Student: The target is a putative GntR-family transcriptional regulator from Actinomycetes: MAIPAERPQLSEEVAATLRGRIMSGDLRPGARIRLEEVAAQLGVSITPVREALLTLRGEDMVELEPRKGYVVSPLSKQDVIDLFQLQGNIAGELAARVAERITGPQLTEITLADRALARAARARRTGDIERLEFEFHRSINLVAQARKLSWFLHVATRYTPARFYAADPAWRDGMRDDHEALLAAFGAHDAATARAVMTRHFTDGAELLVKHLDELGIWA

The starting binder is this nanobody: EVQLLESGGGEVQPGGSLRLSCAASGFTLSIYVMSWYRQAPGKQREWVSTIFPSGFTNYAESVKGRFTISRDNAKNTLYLQMSSLRAEDTAVYYCARPSLTGFSGGGPSADVWGQGTLVTVKP

The two are predicted to dock like this:
Amino acid sequence: MAIPAERPQLSEEVAATLRGRIMSGDLRPGARIRLEEVAAQLGVSITPVREALLTLRGEDMVELEPRKGYVVSPLSKQDVIDLFQLQGNIAGELAARVAERITGPQLTEITLADRALARAARARRTGDIERLEFEFHRSINLVAQARKLSWFLHVATRYTPARFYAADPAWRDGMRDDHEALLAAFGAHDAATARAVMTRHFTDGAELLVKHLDELGIWA
Amino acid sequence: EVQLLESGGGEVQPGGSLRLSCAASGFTLSIYVMSWYRQAPGKQREWVSTIFPSGFTNYAESVKGRFTISRDNAKNTLYLQMSSLRAEDTAVYYCARPSLTGFSGGGPSADVWGQGTLVTVKP
Repeated sequence: MAIPAERPQLSEEVAATLRGRIMSGDLRPGARIRLEEVAAQLGVSITPVREALLTLRGEDMVELEPRKGYVVSPLSKQDVIDLFQLQGNIAGELAARVAERITGPQLTEITLADRALARAARARRTGDIERLEFEFHRSINLVAQARKLSWFLHVATRYTPARFYAADPAWRDGMRDDHEALLAAFGAHDAATARAVMTRHFTDGAELLVKHLDELGIWA
Repeated sequence: EVQLLESGGGEVQPGGSLRLSCAASGFTLSIYVMSWYRQAPGKQREWVSTIFPSGFTNYAESVKGRFTISRDNAKNTLYLQMSSLRAEDTAVYYCARPSLTGFSGGGPSADVWGQGTLVTVKP
């Protein structure tokens, strides 16, 4: 007997929507976010909006300012570089642990997930690519059995616009190369290579996002 | 340029069904929150349904169970399947990409609105 899955909290959907608008430049640093306007525009009550803003405040996507209420937090080039270095450091450590402990059945499961992703990449289905990339990394991180590190990694990855990397051909090609190298390192129990490849996989993304946000003028 | 174009409206008997379409151009529909609104004669525009990028959907109480919002990402098109239609559903229906910035008036606001499609449910 299967227990029915809980529906996602509406506040999580609202948070993801606001985060996406921040990272696309639609909501610029310093912009006020008014709970009533968000609620009316999304067709939701105030409660899930308030919960979403608390979540975003915890991620430093927004600040609560006296007299102004919630405003979009500042974001600098160095902030983006630092976030990707943090992502790379955590993901590299997780990958090293995975290489040391991965079993044959676990590697088979991760390899099957990667094959689905490779098919989506060949078909250029960017929504599928983004989802399957997330699922691939999630499957890896479950093997590491480091719940708190995985949680912080997910928080750090919130600063990525929807479909941003999946839409870039050079990133897709590099992702395929990185995944191939990761799977080989996992099969060989090569923790040093797994760490290096995974660290680079994340840190190489910083330059692309910095250029994108430069073009949007988000730092000014 | 960003545009939304609705179609599928018309006259229908009570209890009938219609499917509204909204073709989007100039942007990728699936990465935005998208909504349907409606405006009955002499009333303010009201929210009907929303679909989030994740696929999560939400509905006004008055249409819950009768209307279904969906999208076809390959066609970049939003849909509203309406069933068990009632006289009070008579309205001009608009698709919209809701605005989350700079709201200075009353009522719902969007980055872009369609021109609307009329749905008439005959008494």

Tutor: Every structure and binding effect discussed here is a computed prediction, not a measurement.

Student: Numbering sequentially along each chain, binder Tyr32 in CDR1 only grazes target Arg21 and Asp26. Is Y32V harmful or helpful?

Tutor: Neither, according to the predictions. Valine makes no consistent contact with the target, which suggests that the aromatic ring contributes little in this design. The starting sequence remains our baseline, the best design so far.

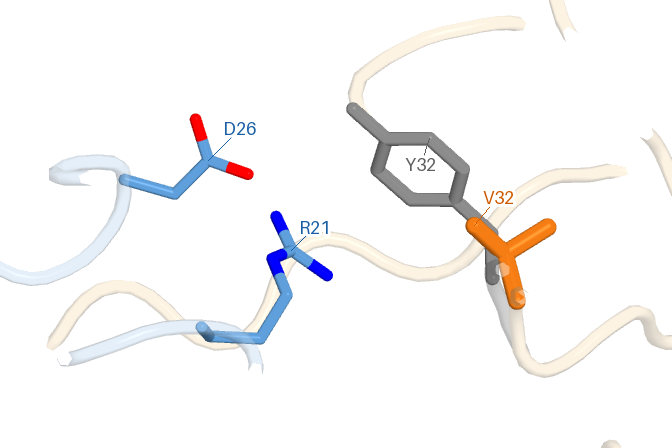
Y32V beside target Arg21 and Asp26, with the old side chain in gray, the new one in orange and target residues in blue. In every panel, a dashed line is a polar contact in that particular model; the text follows the consensus of the predictions, so the two can differ.

Student: In CDR3, Ser109 hydrogen-bonds through its backbone to target Gln41. Is complex formation favoured or disfavoured by S109I?

Tutor: Neither; predicted binding is about the same, so serine stays. Isoleucine rests against Gln41, while binder Leu100 loses its packing against that residue. One contact may simply be traded for another.

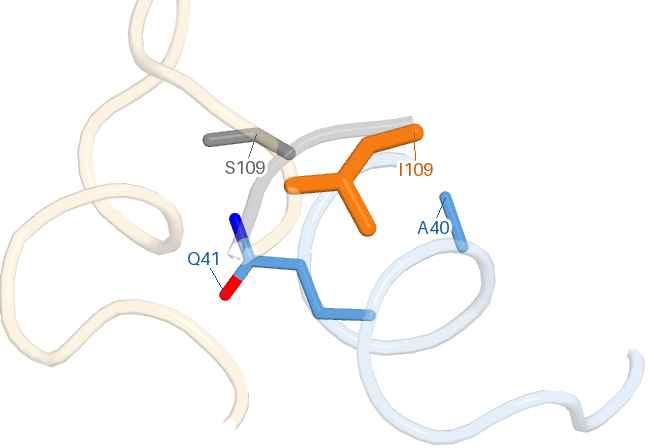
S109I with target Ala40 and Gln41.

Student: Thr101, also in CDR3, lies against target Leu27. Evaluate how T101R compares with the baseline.

Tutor: It is predicted to underperform, so threonine is kept. The arginine variant cannot be placed with confidence, leaving no contacts to explain the result. A long, charged side chain may be a poor match for a spot beside leucine, but that is conjecture.

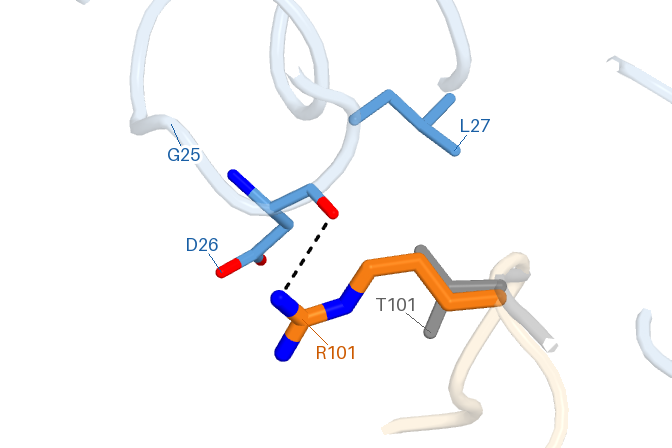
T101R near target Gly25, Asp26 and Leu27.

Student: Back to binder Ser109 and its backbone bond to target Gln41. Where does the S109D variant stand relative to the baseline?

Tutor: Level with it in predicted binding, and it is not adopted. Aspartate only brushes Gln41. Its negative charge seems to gain nothing here, and the looser contact appears to cost little.

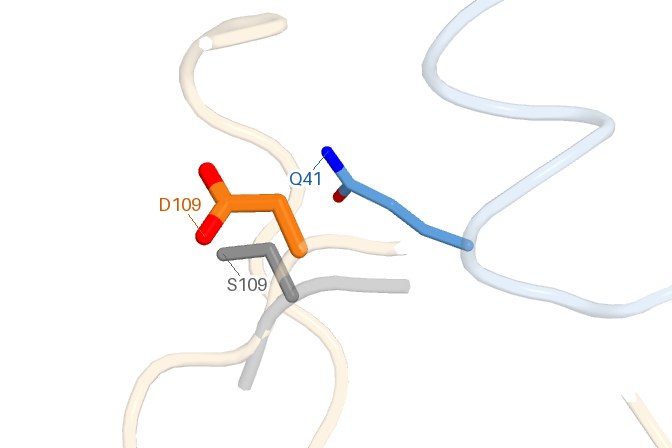
S109D beside target Gln41.

Student: Thr50 in CDR2 forms a hydrogen bond with the backbone of target Leu42. Report the expected outcome of T50V.

Tutor: Binding is expected to be comparable, leaving the baseline unchanged. Valine has nearly the same shape, with a methyl in place of the hydroxyl, so it cannot make that bond and meets Leu42 only lightly. Perhaps the bond does little more than repay the cost of taking the hydroxyl out of water.

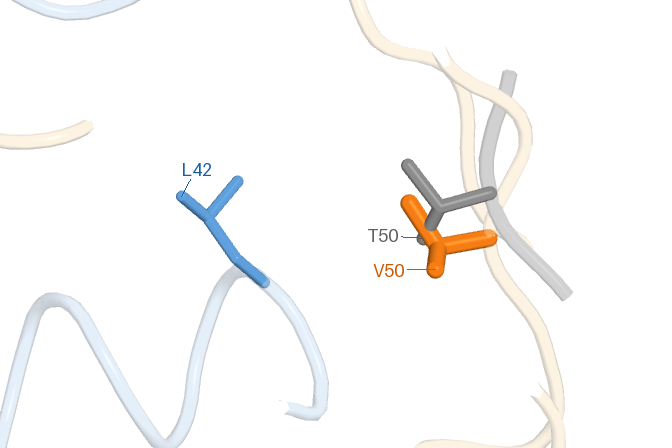
T50V next to target Leu42.

Student: Ile31 in CDR1 leans on target Arg163. Does I31V harm or help?

Tutor: Neither, by prediction, so Ile31 stays. Valine is one carbon smaller and hardly reaches Arg163, suggesting that close packing there is not essential.

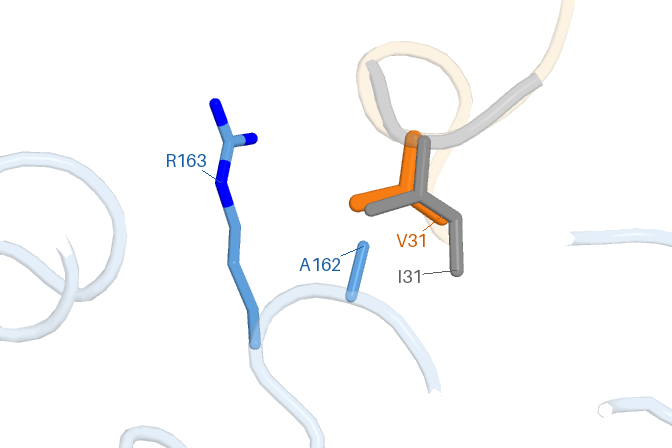
I31V with target Ala162 and Arg163.

Student: I31L keeps the size of that side chain against target Arg163 but moves its branch. Is complex formation favoured or disfavoured?

Tutor: Modelled binding is essentially unaffected, and the baseline stands. Leucine preserves the packing against Arg163. With isoleucine, valine and leucine all faring alike, this position seems indifferent to the exact aliphatic shape.

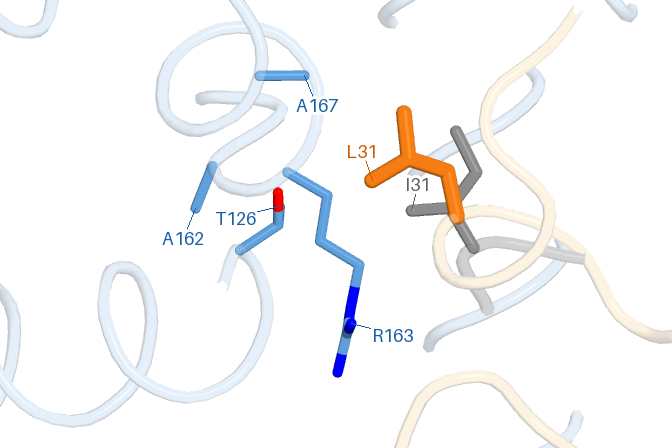
I31L among target Thr126, Ala162, Arg163 and Ala167.

Student: Asn58 in CDR2 hydrogen-bonds to the backbone of Gly43, in a target loop. Evaluate N58H against the baseline.

Tutor: It is predicted to outperform the baseline and takes its place. Histidine keeps the bond to Gly43 and also settles against target Leu10. Elsewhere, the backbone of binder Ser99 gains a hydrogen bond to target Arg21. The ring plausibly suits this spot because it offers both a polar nitrogen for the loop and a flat face for the leucine.

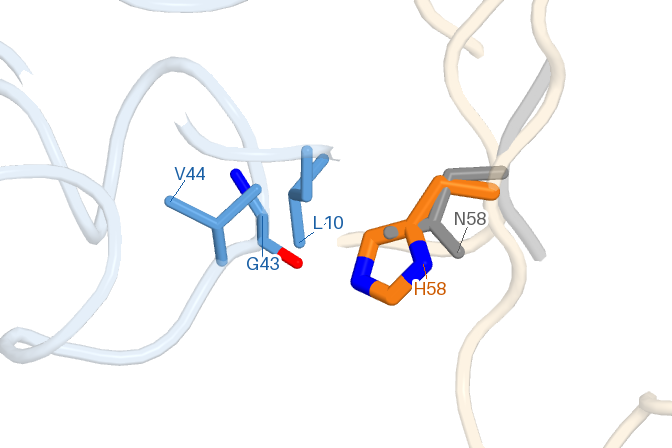
N58H with target Leu10, Gly43 and Val44.

Student: Phe103 in CDR3 makes only glancing contact with target Glu37. Where does F103D stand relative to the baseline carrying His58?

Tutor: Ahead in predicted binding, so Asp103 is carried forward too. The aspartate itself only skims target Arg34, but binder Ser104 and the backbone of Gly106 gain hydrogen bonds to Glu37. Binder Phe52 also picks up contact with target Val14, while Leu100 loses its packing against target Gln41. Exchanging an underused hydrophobic ring for an acid near an arginine may let CDR3 settle more favourably, although no salt bridge appears.

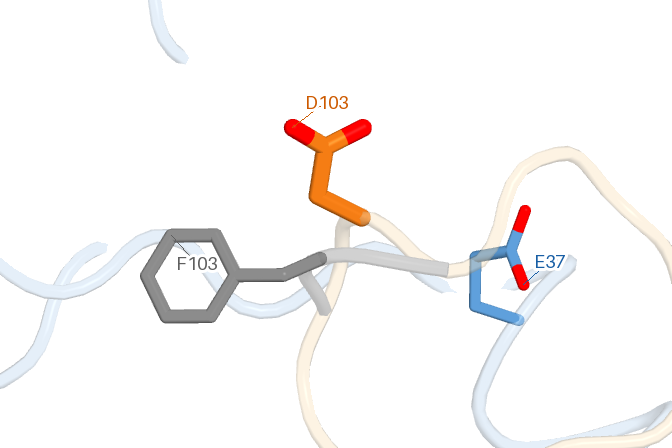
F103D beside target Glu37.

Student: Phe52 in CDR2 now sits against Leu10, Glu13 and Val14 on a target helix. Is F52H harmful or helpful?

Tutor: Harmful, and by a large predicted margin, so phenylalanine stays. Of those contacts, histidine retains only Glu13. Binder His58 loses its bond to target Gly43, and binder Gly102 its backbone bond to target Arg34. Binder Pro98 gains packing against target Gln41, and binder Arg97 is no longer close to the like-charged target Arg21, but these shifts evidently do not compensate. The smaller, more polar ring probably cannot cover the hydrophobic patch formed by Leu10 and Val14, and the disturbance seems to spread across the interface.

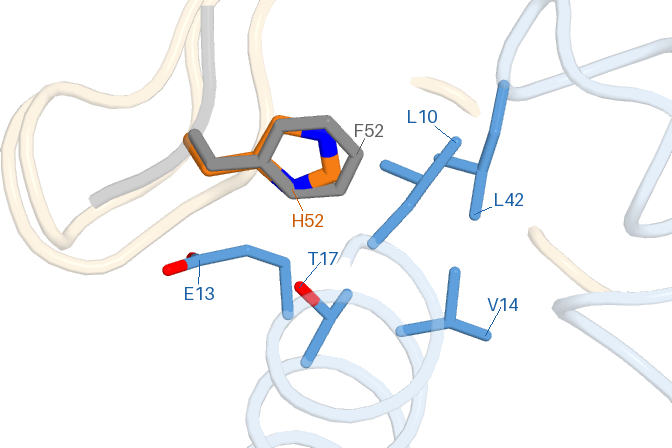
F52H with target Leu10, Glu13, Val14, Thr17 and Leu42.

Student: Ser104 in CDR3 has that hydrogen bond to target Glu37. Does S104N favour or disfavour the complex?

Tutor: Neither; computed binding is about equal, and serine is retained. Asparagine finds no lasting partner on the target, so the bond from this position looks dispensable.

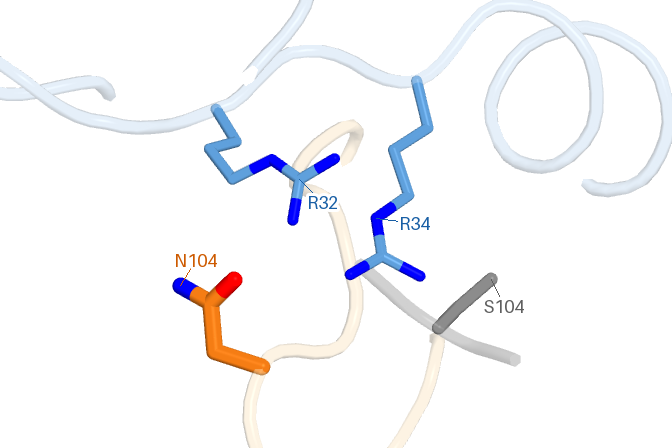
S104N with target Arg32 and Arg34, the old binder overlaid on the new pose.

Student: S104M puts a long, nonpolar side chain in place of the same Glu37-bonded serine. Evaluate that replacement.

Tutor: It is expected to match the baseline, which stays as it is. Methionine has no stable target contact either, and the bond from binder Gly106 to Glu37 disappears. Meanwhile, binder Trp47 gains a hydrogen bond to the backbone of target Leu42, and His58 gains packing against target Leu10. These may offset the losses, or the Glu37 bonds may be worth little, so I would not credit them alone for the F103D result.

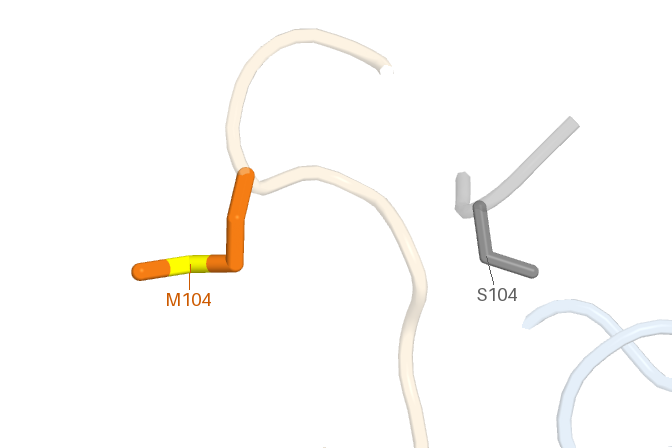
S104M with the old binder overlaid on the new pose and no target residue near enough to be drawn.

Student: Val33 in CDR1 nestles against target Thr17 and Leu42. Where does the V33A variant stand?

Tutor: Ahead, the predictions say, and it becomes the baseline. Alanine has only faint contact with those two residues, but in CDR3, Pro98 now presses against Leu42 and Leu100 regains its packing against target Gln41. A smaller side chain may leave room for CDR3 to fit more closely against the target helix, giving up direct contact to the benefit of other residues.

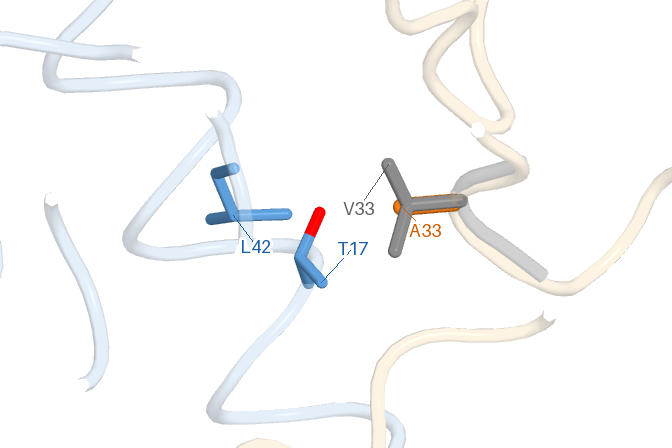
V33A beside target Thr17 and Leu42.

Student: Ser99 in CDR3 hydrogen-bonds to target Gln41 and, through its backbone, to target Arg21. Report the expected outcome of S99G.

Tutor: Predicted binding is comparable, so Ser99 remains. Glycine bonds to both residues through its backbone, which probably explains why the hydroxyl is not missed.

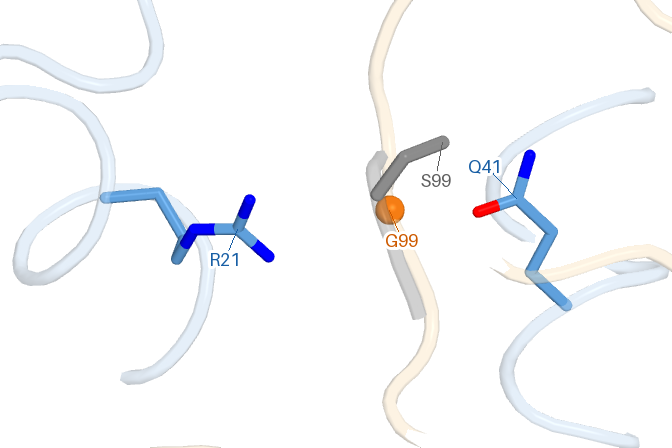
S99G with target Arg21 and Gln41.

Student: In this baseline, binder Ser109 is only just in contact with target Gln41. Is S109N harmful or helpful?

Tutor: Neither, as modelled, and it is not taken up. Asparagine lies against Gln41, but binder Leu100 loses its packing there, and Ser99 loses its backbone bond to target Arg21. As with isoleucine, extra contact at position 109 seems to come at the expense of contact elsewhere.

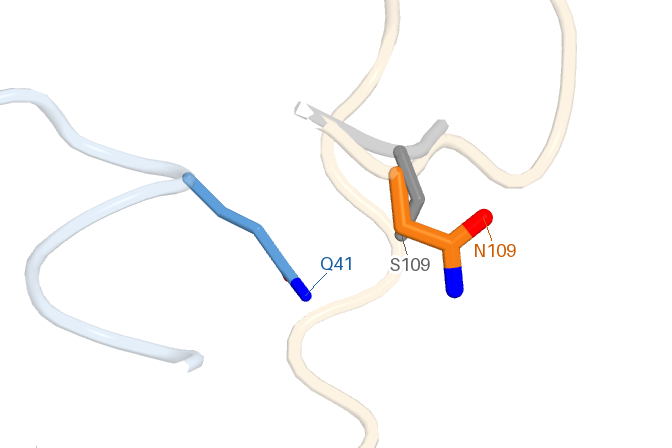
S109N next to target Gln41.

Student: Which design is best overall?

Tutor: The V33A/N58H/F103D variant is predicted to bind far better than the starting nanobody, with moderate confidence in its modelled interface. Its sequence is: EVQLLESGGGEVQPGGSLRLSCAASGFTLSIYAMSWYRQAPGKQREWVSTIFPSGFTHYAESVKGRFTISRDNAKNTLYLQMSSLRAEDTAVYYCARPSLTGDSGGGPSADVWGQGTLVTVKP

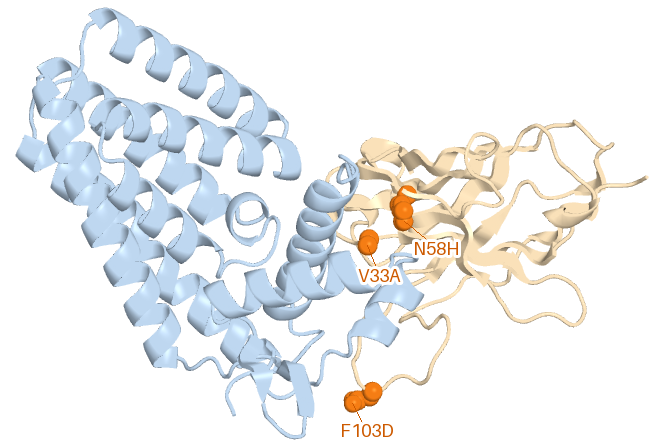
The whole final complex, with the target in pale blue, the binder in pale orange and the V33A/N58H/F103D side chains as orange spheres.

Student: What does this target want from a binder?

Tutor: The predictions favour a hydrophobic ring at binder position 52, where phenylalanine covers target Leu10, Glu13, Val14 and Leu42. They also favour histidine at 58, bonded to the backbone of target Gly43, a small side chain at 33, and aspartate over phenylalanine at 103. Those last two seem to act mainly through contacts made by other residues.

In the final model, binder Pro98 and Leu100 supply nonpolar packing around target Gln41 and Leu42, supported by framework Tyr37 and Trp47. Binder Ser54 and Phe56 engage target Glu13, and binder Asp111 forms a salt bridge with target Arg21. None of these is varied, so their importance is inferred from contacts alone.

The replacements tried at binder positions 31, 32, 50, 99, 104 and 109 make little predicted difference, even when a hydrogen bond is lost. The predictions argue against arginine in place of Thr101 and, most strongly, against trading Phe52 for the smaller, more polar histidine.